# Editing a minibinder for S-adenosylmethionine:tRNA ribosyltransferase-isomerase

The starting design is an 89-residue minibinder that rests its four strands and their neighbouring loops against the target, S-adenosylmethionine:tRNA ribosyltransferase-isomerase. Every structure and binding outcome here is a computed prediction, not a measurement.

Target sequence: MKLEELRFDRPPSLQATRPPEDRGLERDQVRLLISSPRGHEHASFRDLPKFLPQGTLLVVNRSATLPASLPARSDAGEFVLNLSTRLGNGIWIVEPRWSADRPGPLPLRPGETLEVAGLSARLIARYPGLHRLWLAAVDGDAEAAMGAKGSPIRYKYVEPPYPALDAYQTLFSAIPGSAEMPSAGRPFTTRGIRELFARGIRIADIVLHTGVSSLEVEAEEVERQPMYPEPYAVPPTTARAINAARTKGRPVVAVGTTVVKALESAWDGETVQPRAGFTRLLVHPGRPIRTVDGLLTGFHDPEASHLAMLYALADPDLIRGAYAEGTRAGYLWHEFGDSHLILRNGE

Starting design: MKKYKKITLENLKKLKEMFKKLKKDGASSEEIYKKLKEYLKKLVKVEIEKNKDDGVYLFILYLDDDFYIILLEVINKELYFFGPEDIFR

Computed backbone of the complex, before any changes:
Amino acid sequence: MKLEELRFDRPPSLQATRPPEDRGLERDQVRLLISSPRGHEHASFRDLPKFLPQGTLLVVNRSATLPASLPARSDAGEFVLNLSTRLGNGIWIVEPRWSADRPGPLPLRPGETLEVAGLSARLIARYPGLHRLWLAAVDGDAEAAMGAKGSPIRYKYVEPPYPALDAYQTLFSAIPGSAEMPSAGRPFTTRGIRELFARGIRIADIVLHTGVSSLEVEAEEVERQPMYPEPYAVPPTTARAINAARTKGRPVVAVGTTVVKALESAWDGETVQPRAGFTRLLVHPGRPIRTVDGLLTGFHDPEASHLAMLYALADPDLIRGAYAEGTRAGYLWHEFGDSHLILRNGE
Amino acid sequence: MKKYKKITLENLKKLKEMFKKLKKDGASSEEIYKKLKEYLKKLVKVEIEKNKDDGVYLFILYLDDDFYIILLEVINKELYFFGPEDIFR
């Protein structure tokens, strides 16, 4: 797959700059585009139960968002350090930025000691092949520092007043660990869940702790893009539910690209396995998706790896048509934007 | 159905012992890298990612049940292990 296949024009006006709640809406009053072999349909997210096939199993991500953007200082001055991914033993993958609005690179060096939200951190090395990212040893309790001095990771399209951490959580948020919200779950409400259950829709969960996922694909061939590891777990109960649904011919729909990544990482060639570990999986058209029949997600930026996953799930012409329709109809992008339900009819 | 490999955990323990001995014997970081690479490639599928300018090697191990990362920091001769146990603490 060539990188240019992930390019398209999105007007800057289609970026959701604020939560729906700050636009006079409830979380579930965002729009829903439904894409299937029958074409594209426009709805409200509140209508989701009407568009899910009978007996559908939804799979959600239970990761909770960390306030992972920390004030930092080096000999070269003050900046922002985003703590992307906890590897363990005090080692993190981190992204230094001039500010939330201004990415790096910064003039930092391997071995340099940083002050990060009152902690000491040592830069080990730039992450191989992803030179905007660093491996760092953080001395002390990074989660406590986040609680005291951290902010949600945000990007330049978010306008003030800046949302608090609660705006970056979903109904499913239970296990802290994500640098960025698994935002496909953001529009779900308790009333919506009750309606789904009343219609015989079932829900299972995974955990995938997402890092900074705004990195563009830079490799000319998408399959060659370096990927950093993200922690994930598929519980035994979820693996059994998915495998049972597949055996019975019942649809499995992922809520978020993070769920697709977790389930495909746990696929052993025949079934979904209960697994925990790290994943660097890039889902693209050259690797068939085995675990899900549909995806509920947002709208993804040009050249994002998430977009390559969409092309692996459904016909590229359907996805291109969906993005053209979403643009024409004024759908909003990003974590506070509108939703996209993609249903693949099995061949 | 595949199960956990106990031999995998034993091999990681042996790797840690080999690293400690090499470090105490004054082995260079390049020598340590070669020894770790030779050992790991005989046992499992391994991908190696490196940043030579910054002095780091990542050994990505594909084991039957789990995915592991070993980080070798060249400058300080430090070895870090990351597995499923370290993720959800």

In the middle of the interface, the binder's L58 lies against target Y127 and P128, while its F67, I69 and F82 gather around target F278. The binder's acidic side chains pair with arginines: E47 and E49 with target R280, D54 with target R126, and E73 with target R122.

Each mutant is built from and compared with the working design, the best one so far.

## E49F/I69Y/R89D

The mutant E49F/I69Y/R89D ranks lower than the starting design and cannot be placed reliably on the target. It removes binder E49's salt bridge to target R280, enlarges a side chain lying against target P229 and F278, and reverses a charge near target R86. Any of these could contribute.

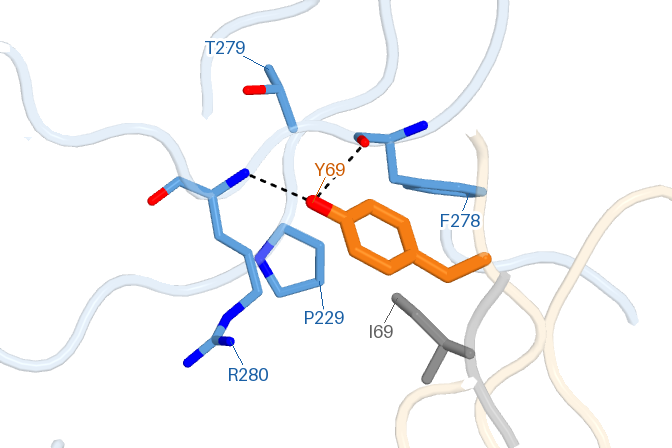
I69Y beside target P229, F278 and R280, with the old side chain gray, the new one orange and target residues blue. Here and below, any dashes link polar atoms that lie close in one sampled model; the text counts only contacts that most of the models share.

## N76D

N76D also ranks lower. The binder's loop residue N76 only grazes target R122, and an acid might seem a natural partner for that arginine. The mutant's position is uncertain, however, and the contacts do not explain the drop.

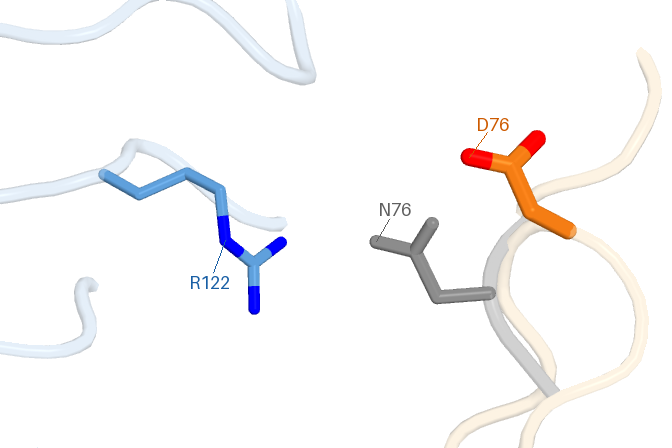
N76D near target R122.

## F82V/G83W/P84M

With F82V/G83W/P84M, the design ranks far lower and has no dependable placement. Binder F82 normally sits among target L87, G88, I91 and F278, a space valine would fill less well. Replacing the adjacent glycine and proline may also reshape the binder's loop.

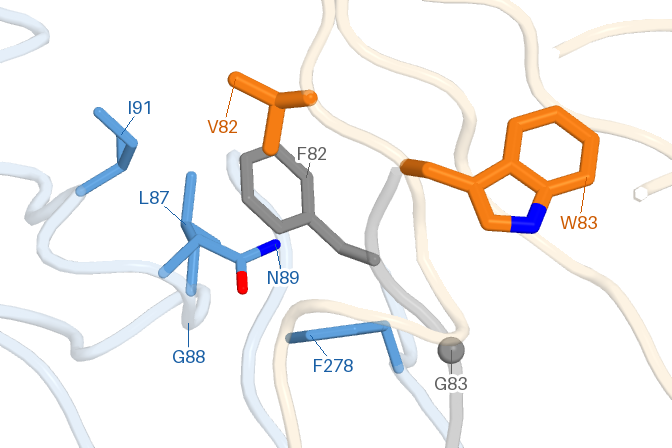
F82V and G83W laid onto the earlier design's pose, near target L87, I91 and F278.

## L58R

L58R alone ranks far lower. The leucine, on the binder's second strand, rests against target Y127 and P128. A long, charged arginine probably suits those rings poorly, though there is no trustworthy model of the complex to confirm it.

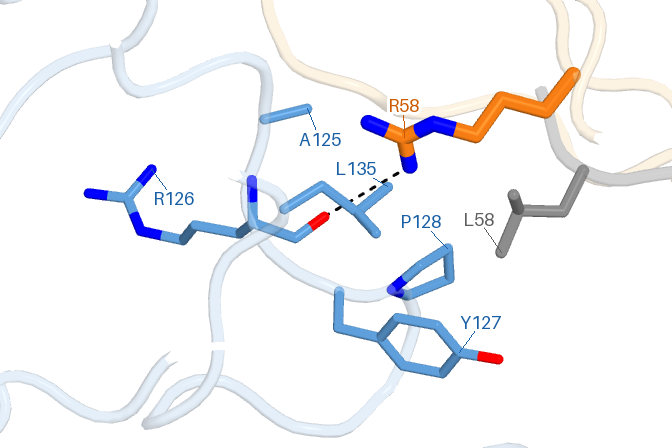
L58R beside target Y127, P128 and L135.

## I60A

The I60A mutant ranks lower, and its docking is uncertain. Binder I60 leans on target R280, and alanine may be too short to reach it. Arginine offers a hydrocarbon stem and a flat face for such contacts, as well as its charge.

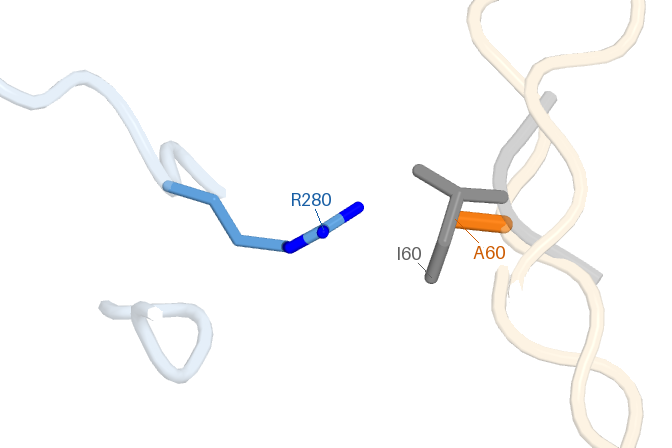
I60A next to target R280.

## F67D

F67D ranks far higher and becomes the working design. The phenylalanine, on the binder's third strand, touches target P229, F278 and R280. Aspartate takes different partners: it forms a salt bridge with target R275, hydrogen-bonds to target Y232 and lies against target G277, while its backbone bonds to that of target A276.

Elsewhere, binder N51 gains a hydrogen bond to the backbone of target R126, and binder Y62 loses one to target R280. The likely lesson is that a well-placed polar network can be worth more than an aromatic contact.

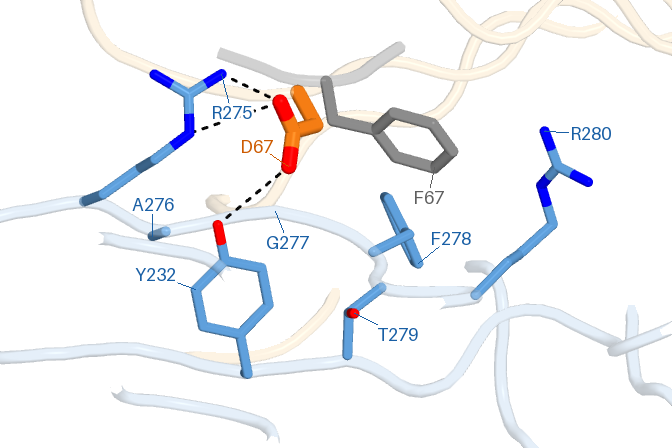
F67D among target Y232, R275, A276 and F278.

## K50E/Y62E/I87V

Adding K50E/Y62E/I87V gives a mutant that ranks higher, and all three edits carry forward. Binder E62 makes a salt bridge with target R275, which the tyrosine only brushes. Binder V87 gives up the isoleucine's contacts with target R86 and L87, keeps target P231, and gains a backbone hydrogen bond to target H209. Binder position 50 remains marginal.

The new salt bridge is a plausible cause, but the edits arrive together and their effects cannot be separated.

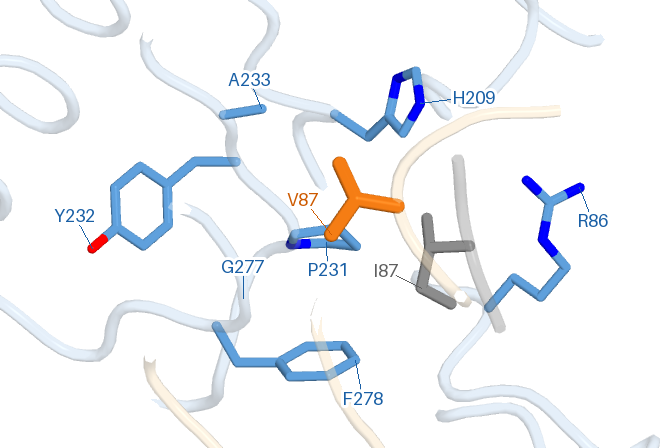
I87V with target R86, H209, P231 and Y232.

## E50V/E62W/D66F

E50V/E62W/D66F ranks far lower. The binder loses E62's salt bridge to target R275 and D66's hydrogen bond to the backbone of target A276. Both new rings meet target R280, and the tryptophan also reaches target P229, while binder V50 stays peripheral. The added bulk apparently fails to make up for the polar links.

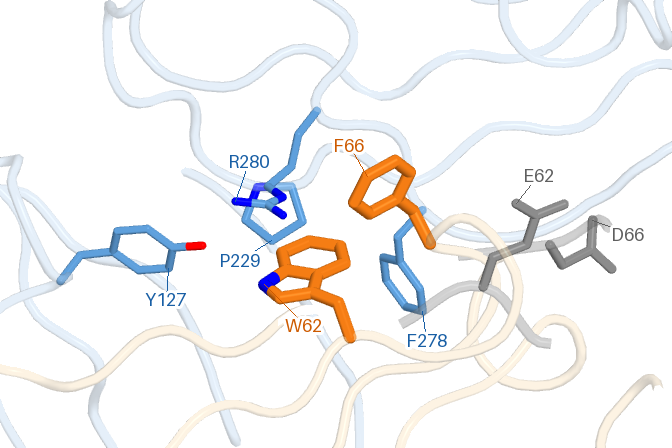
E62W and D66F near target P229 and R280, with the old binder laid onto the new pose.

## E49D/D54N/F88Y

The combination E49D/D54N/F88Y ranks far lower, although each edit is chemically modest. Binder D49 keeps the salt bridge to target R280. Binder N54, however, loses the aspartate's salt bridge and hydrogen bond to target R126, and binder Y88 retains target A233 but not I175 or V207. Weakened anchoring in both loops may explain the fall.

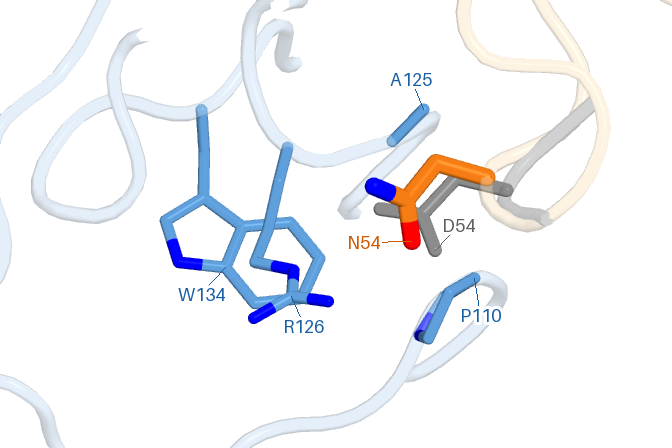
D54N near target P110, A125 and R126.

## I69Q/F82P/G83A

This mutant, I69Q/F82P/G83A, ranks far lower and finds no convincing position on the target. Binder I69 and F82 both supply hydrophobic contact with target F278, which glutamine and proline would struggle to reproduce. Proline also lacks a backbone NH and may disturb the binder's fourth strand.

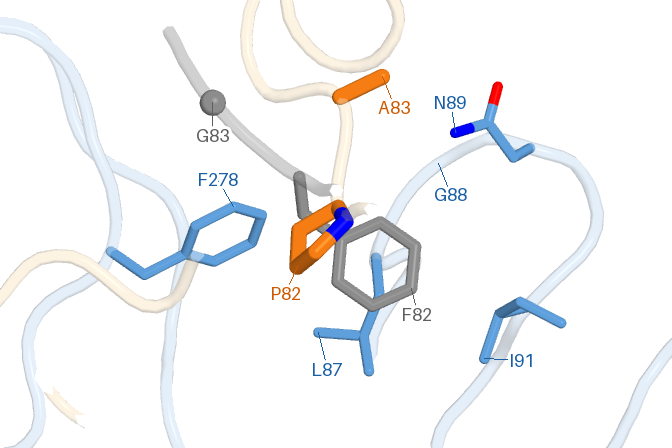
F82P and G83A beside target L87, I91 and F278.

## E47D/D66N/V87R

Together, E47D/D66N/V87R rank lower than the working design. Binder D47 still pairs with target R280, but binder N66 drops the hydrogen bond to target A276, and binder R87 finds no lasting partner. The unedited binder D67 also loses its bond to target Y232. These losses seem to outweigh a new salt bridge from binder E62 to target R280.

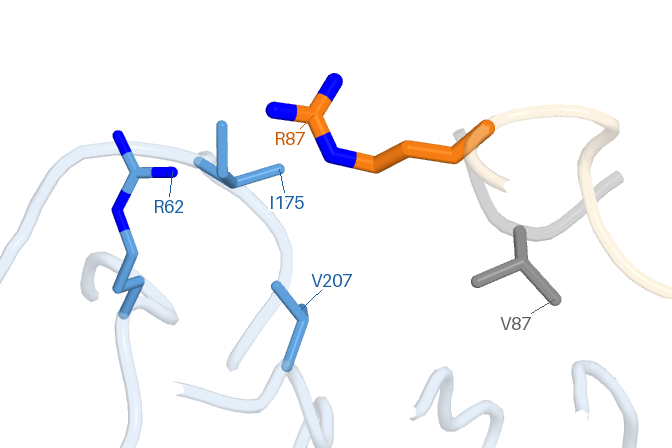
V87R with target R62, I175 and V207, the old binder laid onto the new pose.

## I60F

I60F ranks higher and joins the working design. Phenylalanine keeps the isoleucine's contact with target R280 and extends to target P229, while binder D67 gains a backbone-to-backbone hydrogen bond with target F278. Since alanine ranks lower here, albeit in an earlier design, the position appears to reward a hydrophobic side chain with more reach.

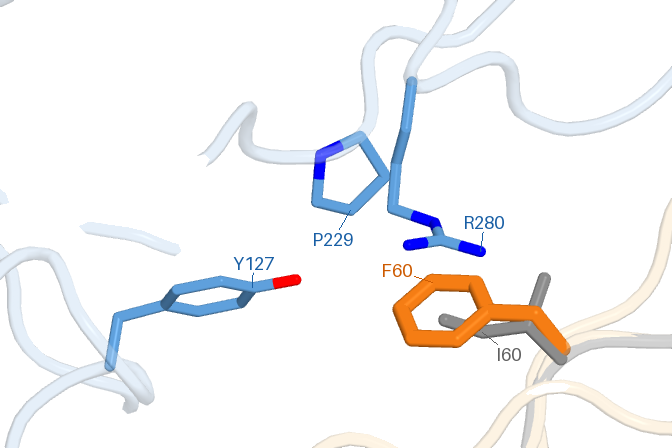
I60F beside target Y127, P229 and R280.

## F82K

On its own, F82K ranks far lower. Lysine hydrogen-bonds to the backbone of target G88 but gives up the ring's contacts with target L87, I91 and F278. Binder D67 also loses its links to target Y232 and R275, suggesting that the ring helps seat other parts of the binder.

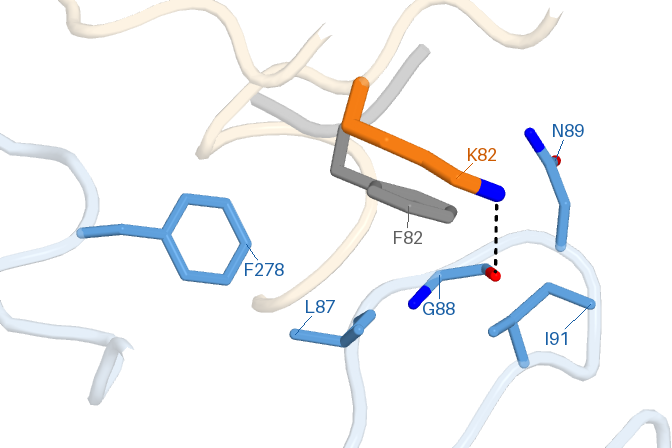
F82K among target L87, G88, I91 and F278.

## V44T

V44T ranks about level with the working design and is not kept. Neither valine nor threonine in this binder loop makes sustained contact with the target, which fits the result.

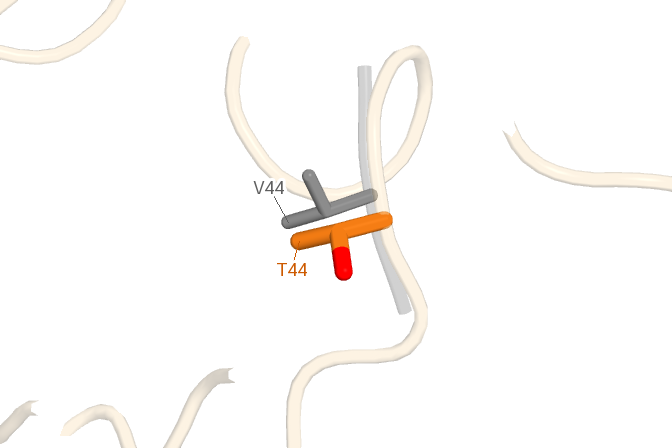
V44T, with no target residue close enough to be drawn.

## N11H

N11H leaves the ranking essentially unchanged, so the asparagine stays. The site is on the binder's first helix, where neither side chain engages the target consistently.

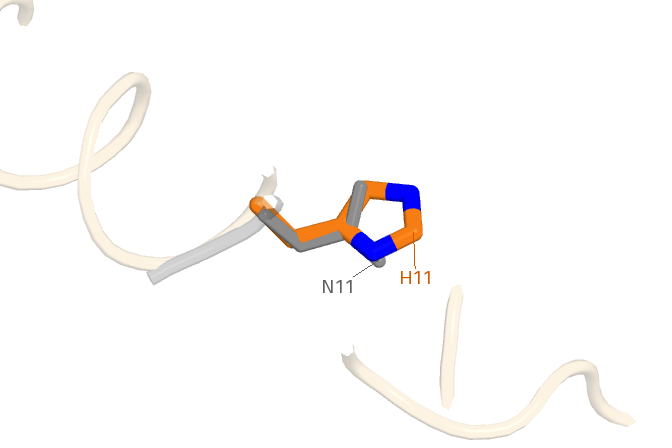
N11H, with no target residue within drawing range.

## N51Q/L58D/F82W

The N51Q/L58D/F82W mutant ranks far lower, with its placement unresolved. It alters binder N51, which bonds to target R126, puts a charge where leucine meets target Y127, P128 and L135, and enlarges the ring beside target I91. The result echoes other edits at binder positions 58 and 82, but cannot be pinned on either.

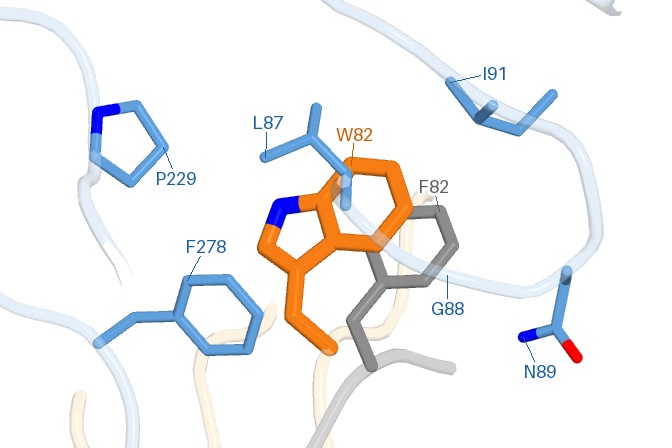
F82W near target L87, I91, P229 and F278.

## The final design: K50E/I60F/Y62E/F67D/I87V

The best design overall carries K50E/I60F/Y62E/F67D/I87V. It ranks far higher than the start, and its interface is predicted with confidence.

Final sequence: MKKYKKITLENLKKLKEMFKKLKKDGASSEEIYKKLKEYLKKLVKVEIEENKDDGVYLFFLELDDDDYIILLEVINKELYFFGPEDVFR

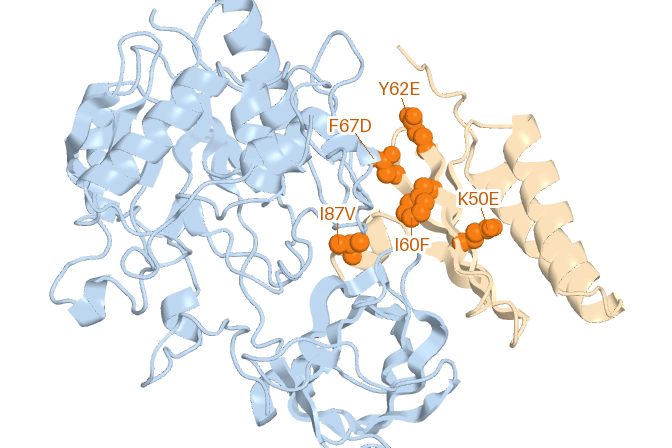
The final complex, with the target pale blue, the binder pale orange and side chains that differ from the start as orange spheres.

## What this target wants from a binder

The predictions favor a hydrophobic centre. On the binder, that means leucine at 58 against target Y127, P128 and L135, phenylalanine at 60 against target P229 and R280, and phenylalanine at 82 against target L87, I91 and F278. Binder I69, V87 and F88 extend this surface, though the evidence for them comes only from combined edits.

Around that centre, they favor acids placed to meet the target's arginines. Binder D67, linking target R275 and Y232, has the clearest support. In the final model, binder E62 also pairs with target R275, binder D54 with target R126, binder E73 with target R122, and binder E47 and E49 with target R280.

They disfavor charge at binder positions 58 and 82, a small side chain at 60, and combinations that strip the acids from 54, 62 or 66. Merely adding an acid near an arginine is not enough, as N76D shows, and the edits tried outside the interface make little difference to predicted binding.